Engineer: A lysine on one of the target's helices stands out at this site, with a nanobody's aromatic, aliphatic and acidic side chains gathered around it. The target is ubiquitin-60S ribosomal protein L40-like from Batoidea, possibly just one domain of it.

The target sequence: MGKTYQVFVNGLKGKTNTIDIGESEDDFKRMTVLSLKKKVVEKVLSEVGDTCDLRLLFSNEQLEDKKTLADYGIQDRSTILAVLGLVGGGMYSE

The starting nanobody: QVQLVESGGGLVQVGGSLRLSCVVSGSVDSLGYMGWYRQAPGKRREMVADISEDGNTDYAGSVKGRFTISRDNAKKTSYLQMNNVKPEDTGVYYCRLLNSFLYWGQGTQVTVSS

A model of the two together, with the target as the first chain:
Amino acid sequence: MGKTYQVFVNGLKGKTNTIDIGESEDDFKRMTVLSLKKKVVEKVLSEVGDTCDLRLLFSNEQLEDKKTLADYGIQDRSTILAVLGLVGGGMYSE
Amino acid sequence: QVQLVESGGGLVQVGGSLRLSCVVSGSVDSLGYMGWYRQAPGKRREMVADISEDGNTDYAGSVKGRFTISRDNAKKTSYLQMNNVKPEDTGVYYCRLLNSFLYWGQGTQVTVSS
């Protein structure tokens, strides 16, 4: 409802994190998954000191870095699951 | 396996310049976003600069106009040119690579002295 488009990212640090995307629906739809990961790192993971596998999932589908939010039907205030793993396998928060 | 190796840290006088380098060793399918973060004692690690695959840059407000990030994809290297350094720039500088994985370097100390 506001002018700010956002998504909710669950699965990191035991809480849901709000990620602000921008004020333009077009910018939201065109955002790549990798750009979203960058925002997640800046807000939530900047203090993680270890190399890790960061995967994002929506509707049980793992998101590909080069695809856009629109490619997955992600909308304003959608909830995305983040999974943090150390080596080749998944490591789930909580 | 992929490692990030920072170099170029050290002691620098207020107002001086320093250039940090980060080389990605090992095989990667893409370089993705390359960036620099820093952490002063007792403070949170913060983003300093970031550069996209296409060369678009992003800077923390506190370093805009003084620091420049660049990359050389052929050498798998990112650079942080630090000009007009200030005491608040003192800290450990970490390079970061973000593709399908999030990689951190081990850090290099930058100390700004008067």
């Amino acid at each position: 409802m506001g002018k700010t488009y956002q998504v909710f990212v669950n699965g990191l640090k035991g809480k849901t994190n709000t990620i602000d995307i921008g004020e333009s629906e077009d910018d939201f739809k065109r955002m790549t998954v990798l750009s979203l990961k960058k925002k997640v790192v800046e807000k939530v993971l900047s203090e993680v000191g270890d190399t890790c596998d960061l995967r994002l999932l929506f509707s049980n589908e793992q998101l590909e870095d080069k695809k856009t939010l629109a490619d997955y039907g992600i909308q304003d205030r959608s909830t995305i699951l983040a999974v943090l793993g150390l080596v080749g396998g998944g490591m789930y928060s909580e | 396996q992929v490692q990030l190796v920072e170099s170029g840290g050290g002691l620098v006088q207020v107002g001086g310049s320093l250039r940090l380098s980060c080389v990605v060793s090992g095989s990667v399918d893409s370089l993705g976003y390359m960036g620099w973060y820093r952490q002063a004692p007792g403070k949170r690690r913060e983003m300093v600069a970031d550069i996209s695959e296409d060369g678009n840059t992003d800077y923390a407000g506190s370093v805009k106009g003084r620091f420049t990030i660049s990359r050389d994809n052929a050498k798998k290297t990112s650079y942080l040119q630090m000009n007009n350094v200030k005491p608040e720039d003192t800290g450990v500088y970490y390079c970061r690579l973000l593709n399908s994985f999030l990689y951190w370097g081990q850090g290099t100390q930058v100390t700004v002295s008067s």

Analyst: That is the target's Lys38, numbering each chain sequentially rather than by an antibody scheme. Every structure and every shift in binding here is computed, and none has been checked by measurement. Each step is compared with the reference, the best design so far.

Engineer: What does D58Y+L102F, in CDR2 and CDR3, do to the starting design?

Analyst: The modelled interface deteriorates sharply. In the reference, binder Asp58 forms a salt bridge with target Lys38, while binder Leu102 rests against target Val41, Leu45 and Cys52. The variant has no reliable pose, and either the lost charge or the bulkier side chains could be responsible.

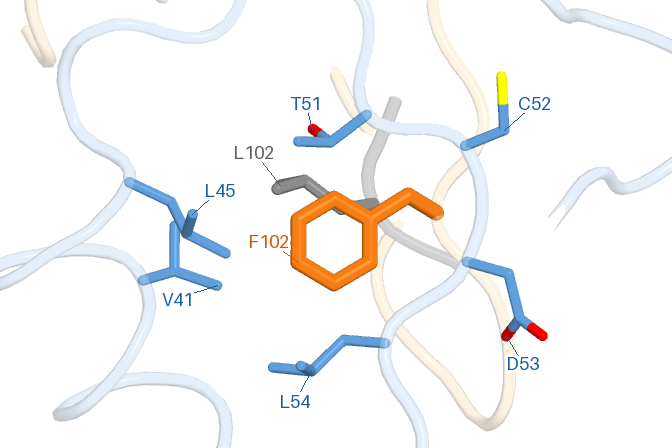
L102F beside target Val41, Leu45 and Cys52, with the old side chain gray, the new one orange and target residues blue. Each close-up shows one of several predicted models, with close polar atoms joined by dashes; the discussion ignores those that don't recur across predictions.

Engineer: And L98F, in CDR3?

Analyst: Computed binding goes down a long way. Binder Leu98 nestles against Leu34, Lys37, Lys38 and Val41 of the target helix. Phenylalanine is hydrophobic too, but its broad, rigid ring may not fit there; the variant cannot be placed with confidence.

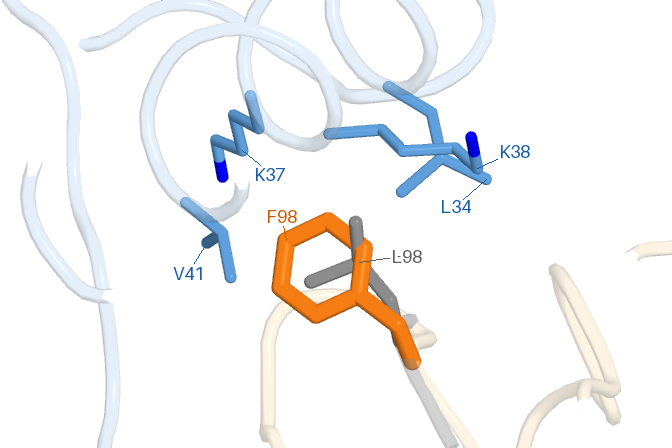
L98F with target Leu34, Lys37, Lys38 and Val41.

Engineer: What about Y103L, further along that loop?

Analyst: It scores far below the reference. Binder Tyr103 lies against target Thr51, and leucine may be unable to replace that flat surface or the ring's support for the loop. With no dependable pose, the cause stays uncertain.

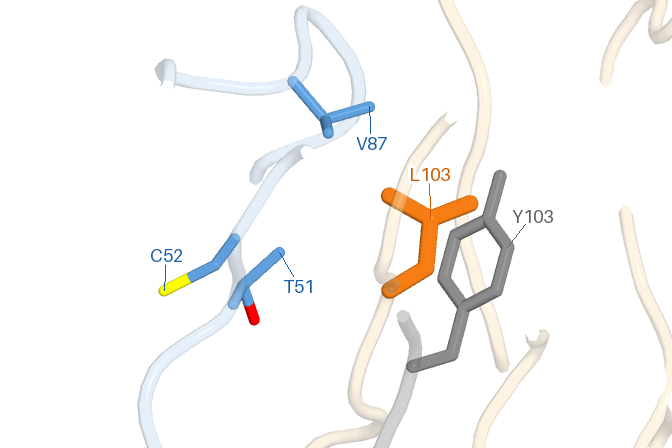
Y103L near target Thr51, Cys52 and Val87.

Engineer: How does D50H in CDR2 fare?

Analyst: It is a much poorer predicted binder. The nanobody's Asp50 touches target Lys38 but also sits near the like-charged target Glu42. Histidine should ease that repulsion, yet no convincing pose emerges, so the acid's attraction to the lysine, or its small size, may matter more.

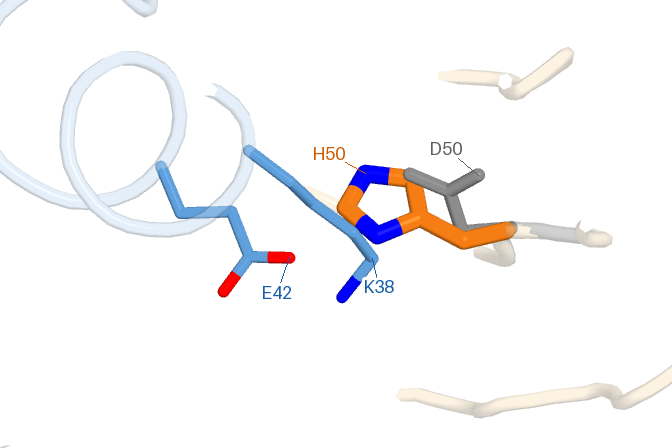
D50H overlaid on the reference pose, with target Lys38 and Glu42.

Engineer: What happens with L98S?

Analyst: The mutation is computed to be strongly unfavorable, and the pose becomes uncertain. Serine is short and polar, and probably leaves bare the helix surface that leucine covers, including the hydrocarbon stems of target Lys37 and Lys38.

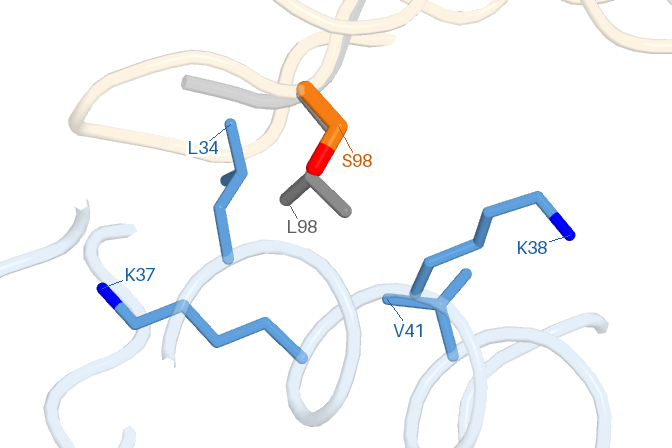
L98S overlaid on the reference pose, with target Leu34, Lys37, Lys38 and Val41.

Engineer: And reversing a charge, with D50K?

Analyst: Computed binding drops steeply, with no trustworthy arrangement of the complex. A lysine could in principle pair with target Glu42, but it would also put a long, positive side chain beside target Lys38. As with histidine, a short acid seems the better match.

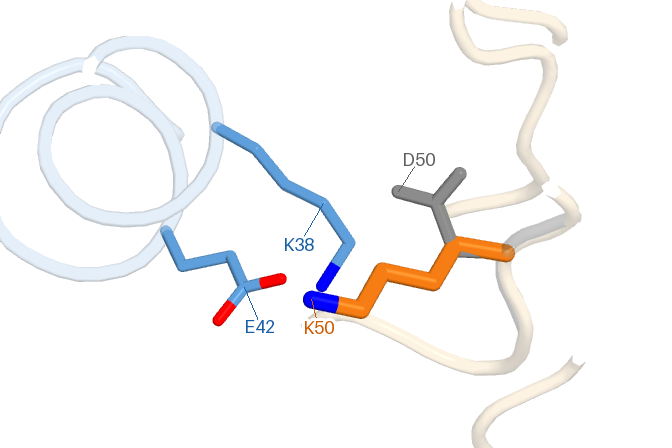
D50K overlaid on the reference pose, with target Lys38 and Glu42.

Engineer: What comes of L98Q+N99V in CDR3?

Analyst: The pair scores well below the reference and yields no settled pose. Binder Asn99 only grazes target Leu34, Lys37 and Asp65, whereas Leu98 is firmly engaged. A polar amide in the leucine's place is the likelier cause, though the two mutations are not separated.

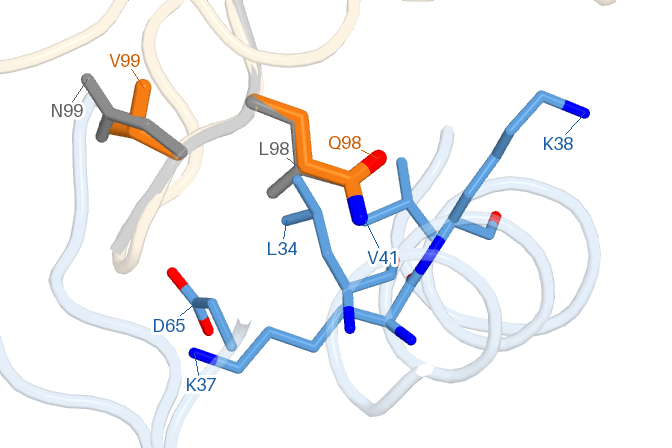
L98Q+N99V overlaid on the reference pose, with target Leu34, Lys37, Lys38, Val41 and Asp65.

Engineer: How about L102S?

Analyst: The modelled interface deteriorates badly. Besides its side-chain packing, binder Leu102 makes a backbone-to-backbone hydrogen bond with target Cys52. Serine keeps those backbone atoms, but the variant finds no clear pose, which suggests that the packing helps hold the bond in position.

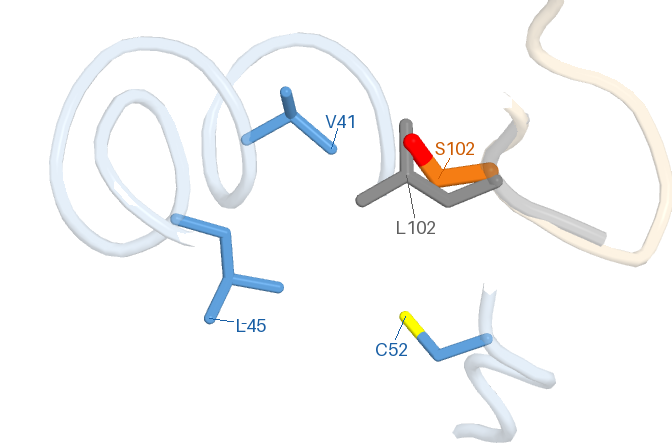
L102S overlaid on the reference pose, with target Val41, Leu45 and Cys52.

Engineer: What does S100T do in the same loop?

Analyst: It is a poorer predicted binder, though by less than the earlier variants. Binder Ser100 just brushes target Lys37, Asp53, Leu54 and Asp65, and the threonine version has no reliable pose. Such light contacts do not explain the loss; branching next to the backbone might disturb the loop.

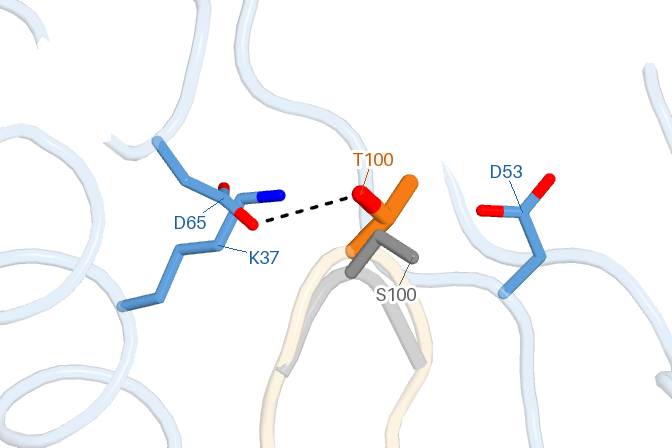
S100T near target Lys37, Asp53 and Asp65.

Engineer: And L102K?

Analyst: That is computed to be very unfavorable. Lysine would bring a charge to where leucine meets target Val41, Leu45 and Cys52, and burying a charge is costly. The placement is doubtful, but this result and the serine one both suggest a need for nonpolar packing.

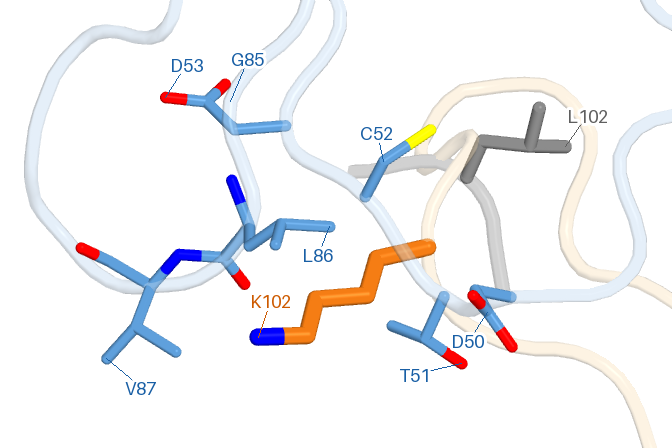
L102K overlaid on the reference pose, with target Asp50, Thr51, Cys52, Asp53 and Val87.

Engineer: What about Y33F+F101L, in CDR1 and CDR3?

Analyst: The modelled interface improves greatly, and this becomes the reference. Binder Phe33 keeps the tyrosine's packing on target Leu34, Ser35 and Lys38, while giving up the hydrogen bond to Ser35. Binder Leu101 meets target Asp53 and Val87, where phenylalanine met Cys52 and Asp53. Binder Leu98 also loses touch with target Val41.

Engineer: Which mutation accounts for that?

Analyst: Neither appears alone, so neither can take the credit. The hydrogen bond looks dispensable in this combination, and leucine against a valine is a plausible hydrophobic gain.

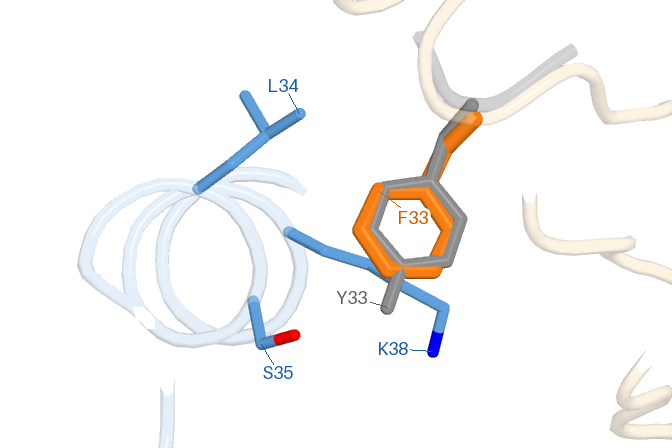
Y33F with target Leu34, Ser35 and Lys38.

Engineer: With those two carried forward, what does E53G in CDR2 do?

Analyst: Computed binding stays about level, and the reference is unchanged. Binder Glu53 forms a salt bridge with target Lys66 in the starting design, but has no lasting contact in the current reference. Glycine has none either, so there is apparently little to lose.

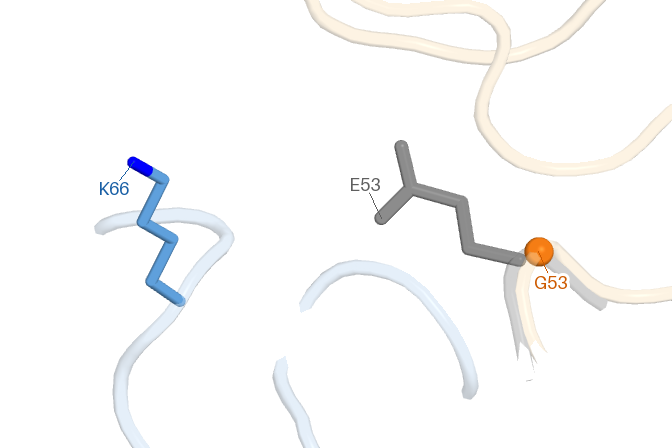
E53G with target Lys66.

Engineer: And F33L+L98I?

Analyst: The variant scores far below the reference and lacks a credible pose. Both binder positions press on target Leu34 and Lys38. The side chains stay hydrophobic, but one loses its ring and the other shifts its branch point, so shape probably matters at one or both.

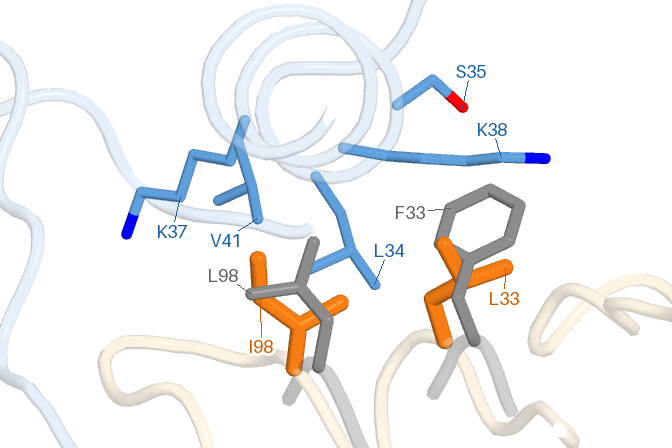
F33L+L98I with target Leu34, Ser35, Lys37, Lys38 and Val41.

Engineer: How does D58G turn out?

Analyst: Computed binding goes down heavily, and the pose is no longer well defined. Glycine removes the salt bridge to target Lys38 and may loosen the binder's backbone. Any relief from repulsion with target Glu42 seems too small to compensate.

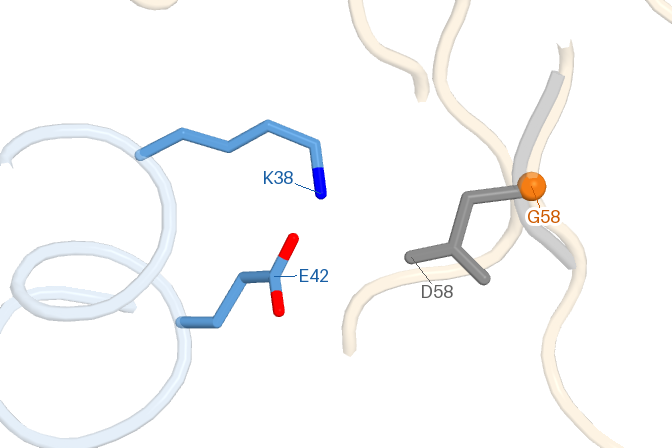
D58G overlaid on the reference pose, with target Lys38 and Glu42.

Engineer: What of D58N+S100V?

Analyst: It makes a far poorer predicted binder, again without a dependable pose. Asparagine keeps the size of binder Asp58 but not its charge, consistent with the salt bridge to target Lys38 being important. However, valine branches like threonine at binder position 100, near target Asp53 and Asp65, and could share the blame.

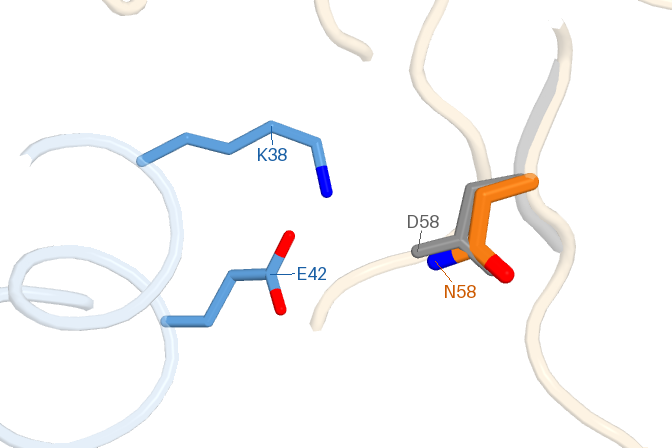
D58N overlaid on the reference pose, with target Lys38 and Glu42.

Engineer: And S100K by itself?

Analyst: It scores above the reference and replaces it. Like serine, binder Lys100 only skims target Asp53 and Asp65, so no new contact explains the gain. A flexible, positive side chain may benefit from longer-range attraction to those acids, although no salt bridge appears.

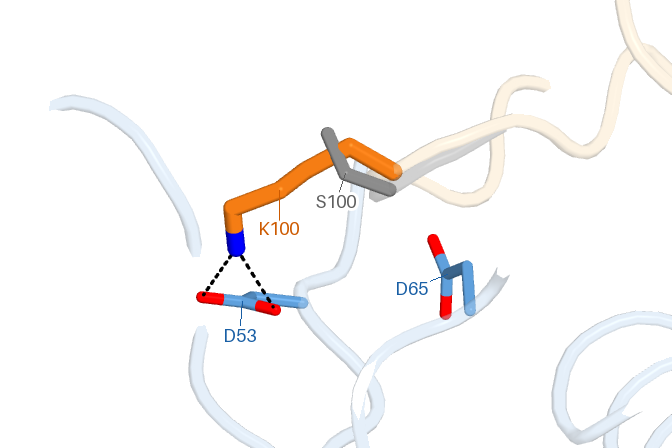
S100K near target Asp53 and Asp65.

Engineer: What does D50G+L102Y do on that background?

Analyst: The combination is computed to be highly unfavorable, with no assured placement. Glycine strips away the side chain that binder Asp50 sets against target Lys38, and tyrosine may crowd the spot where binder Leu102 meets target Val41 and Cys52. Either could be enough.

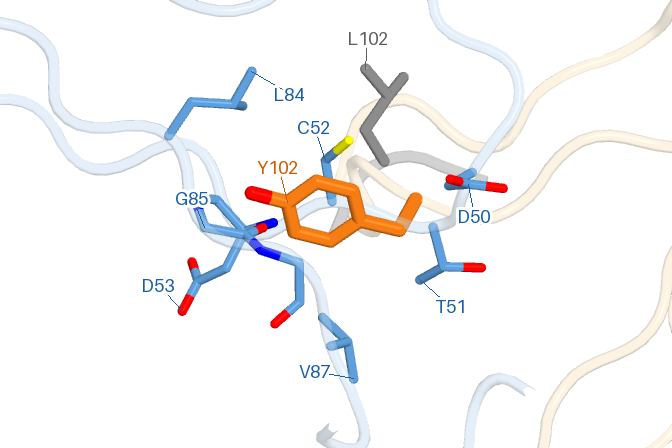
L102Y overlaid on the reference pose, with target Thr51, Cys52, Asp53 and Val87.

Engineer: Which design comes out best overall?

Analyst: The one carrying Y33F+S100K+F101L. It is a far better predicted binder than the start, though its modelled interface is only moderately certain.

Its sequence: QVQLVESGGGLVQVGGSLRLSCVVSGSVDSLGFMGWYRQAPGKRREMVADISEDGNTDYAGSVKGRFTISRDNAKKTSYLQMNNVKPEDTGVYYCRLLNKLLYWGQGTQVTVSS

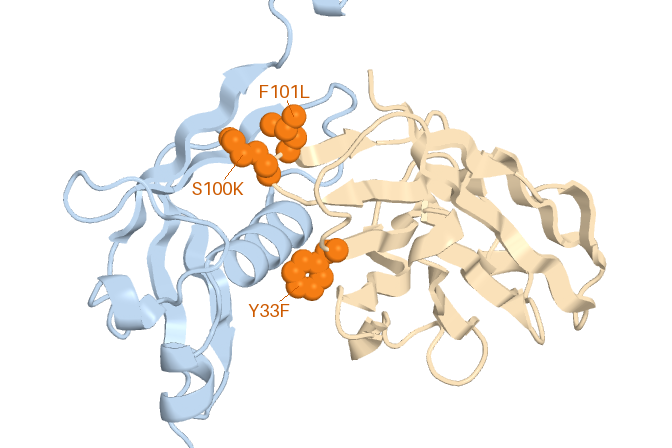
The whole final complex, with the target pale blue, the binder pale orange and the side chains of Y33F+S100K+F101L as orange spheres.

Engineer: So what does this target want from a binder?

Analyst: The predictions favor surrounding target Lys38 with short acids at binder positions 50 and 58, despite the nearby target Glu42, and covering the helix with Phe33 and Leu98. Along the target's Thr51 to Asp53, they favor binder Leu101, Leu102 with its backbone hydrogen bond, and aromatic Tyr103. Phe33 and Leu101 are supported only as a pair. Lysine suits binder position 100, while position 53 tolerates glycine.

The framework contributes too, although no step probes it. Binder Tyr37, Arg45 and Trp104 hold the target loop from Ser46 to Gly49, Arg44 forms a salt bridge with target Glu47, and Met47 lies against target Glu42.

The predictions argue against removing or reversing the charge on either binder aspartate, trading Leu98 or Leu102 for polar or aromatic side chains, replacing Tyr103 with leucine, and probably branching next to the backbone at position 100.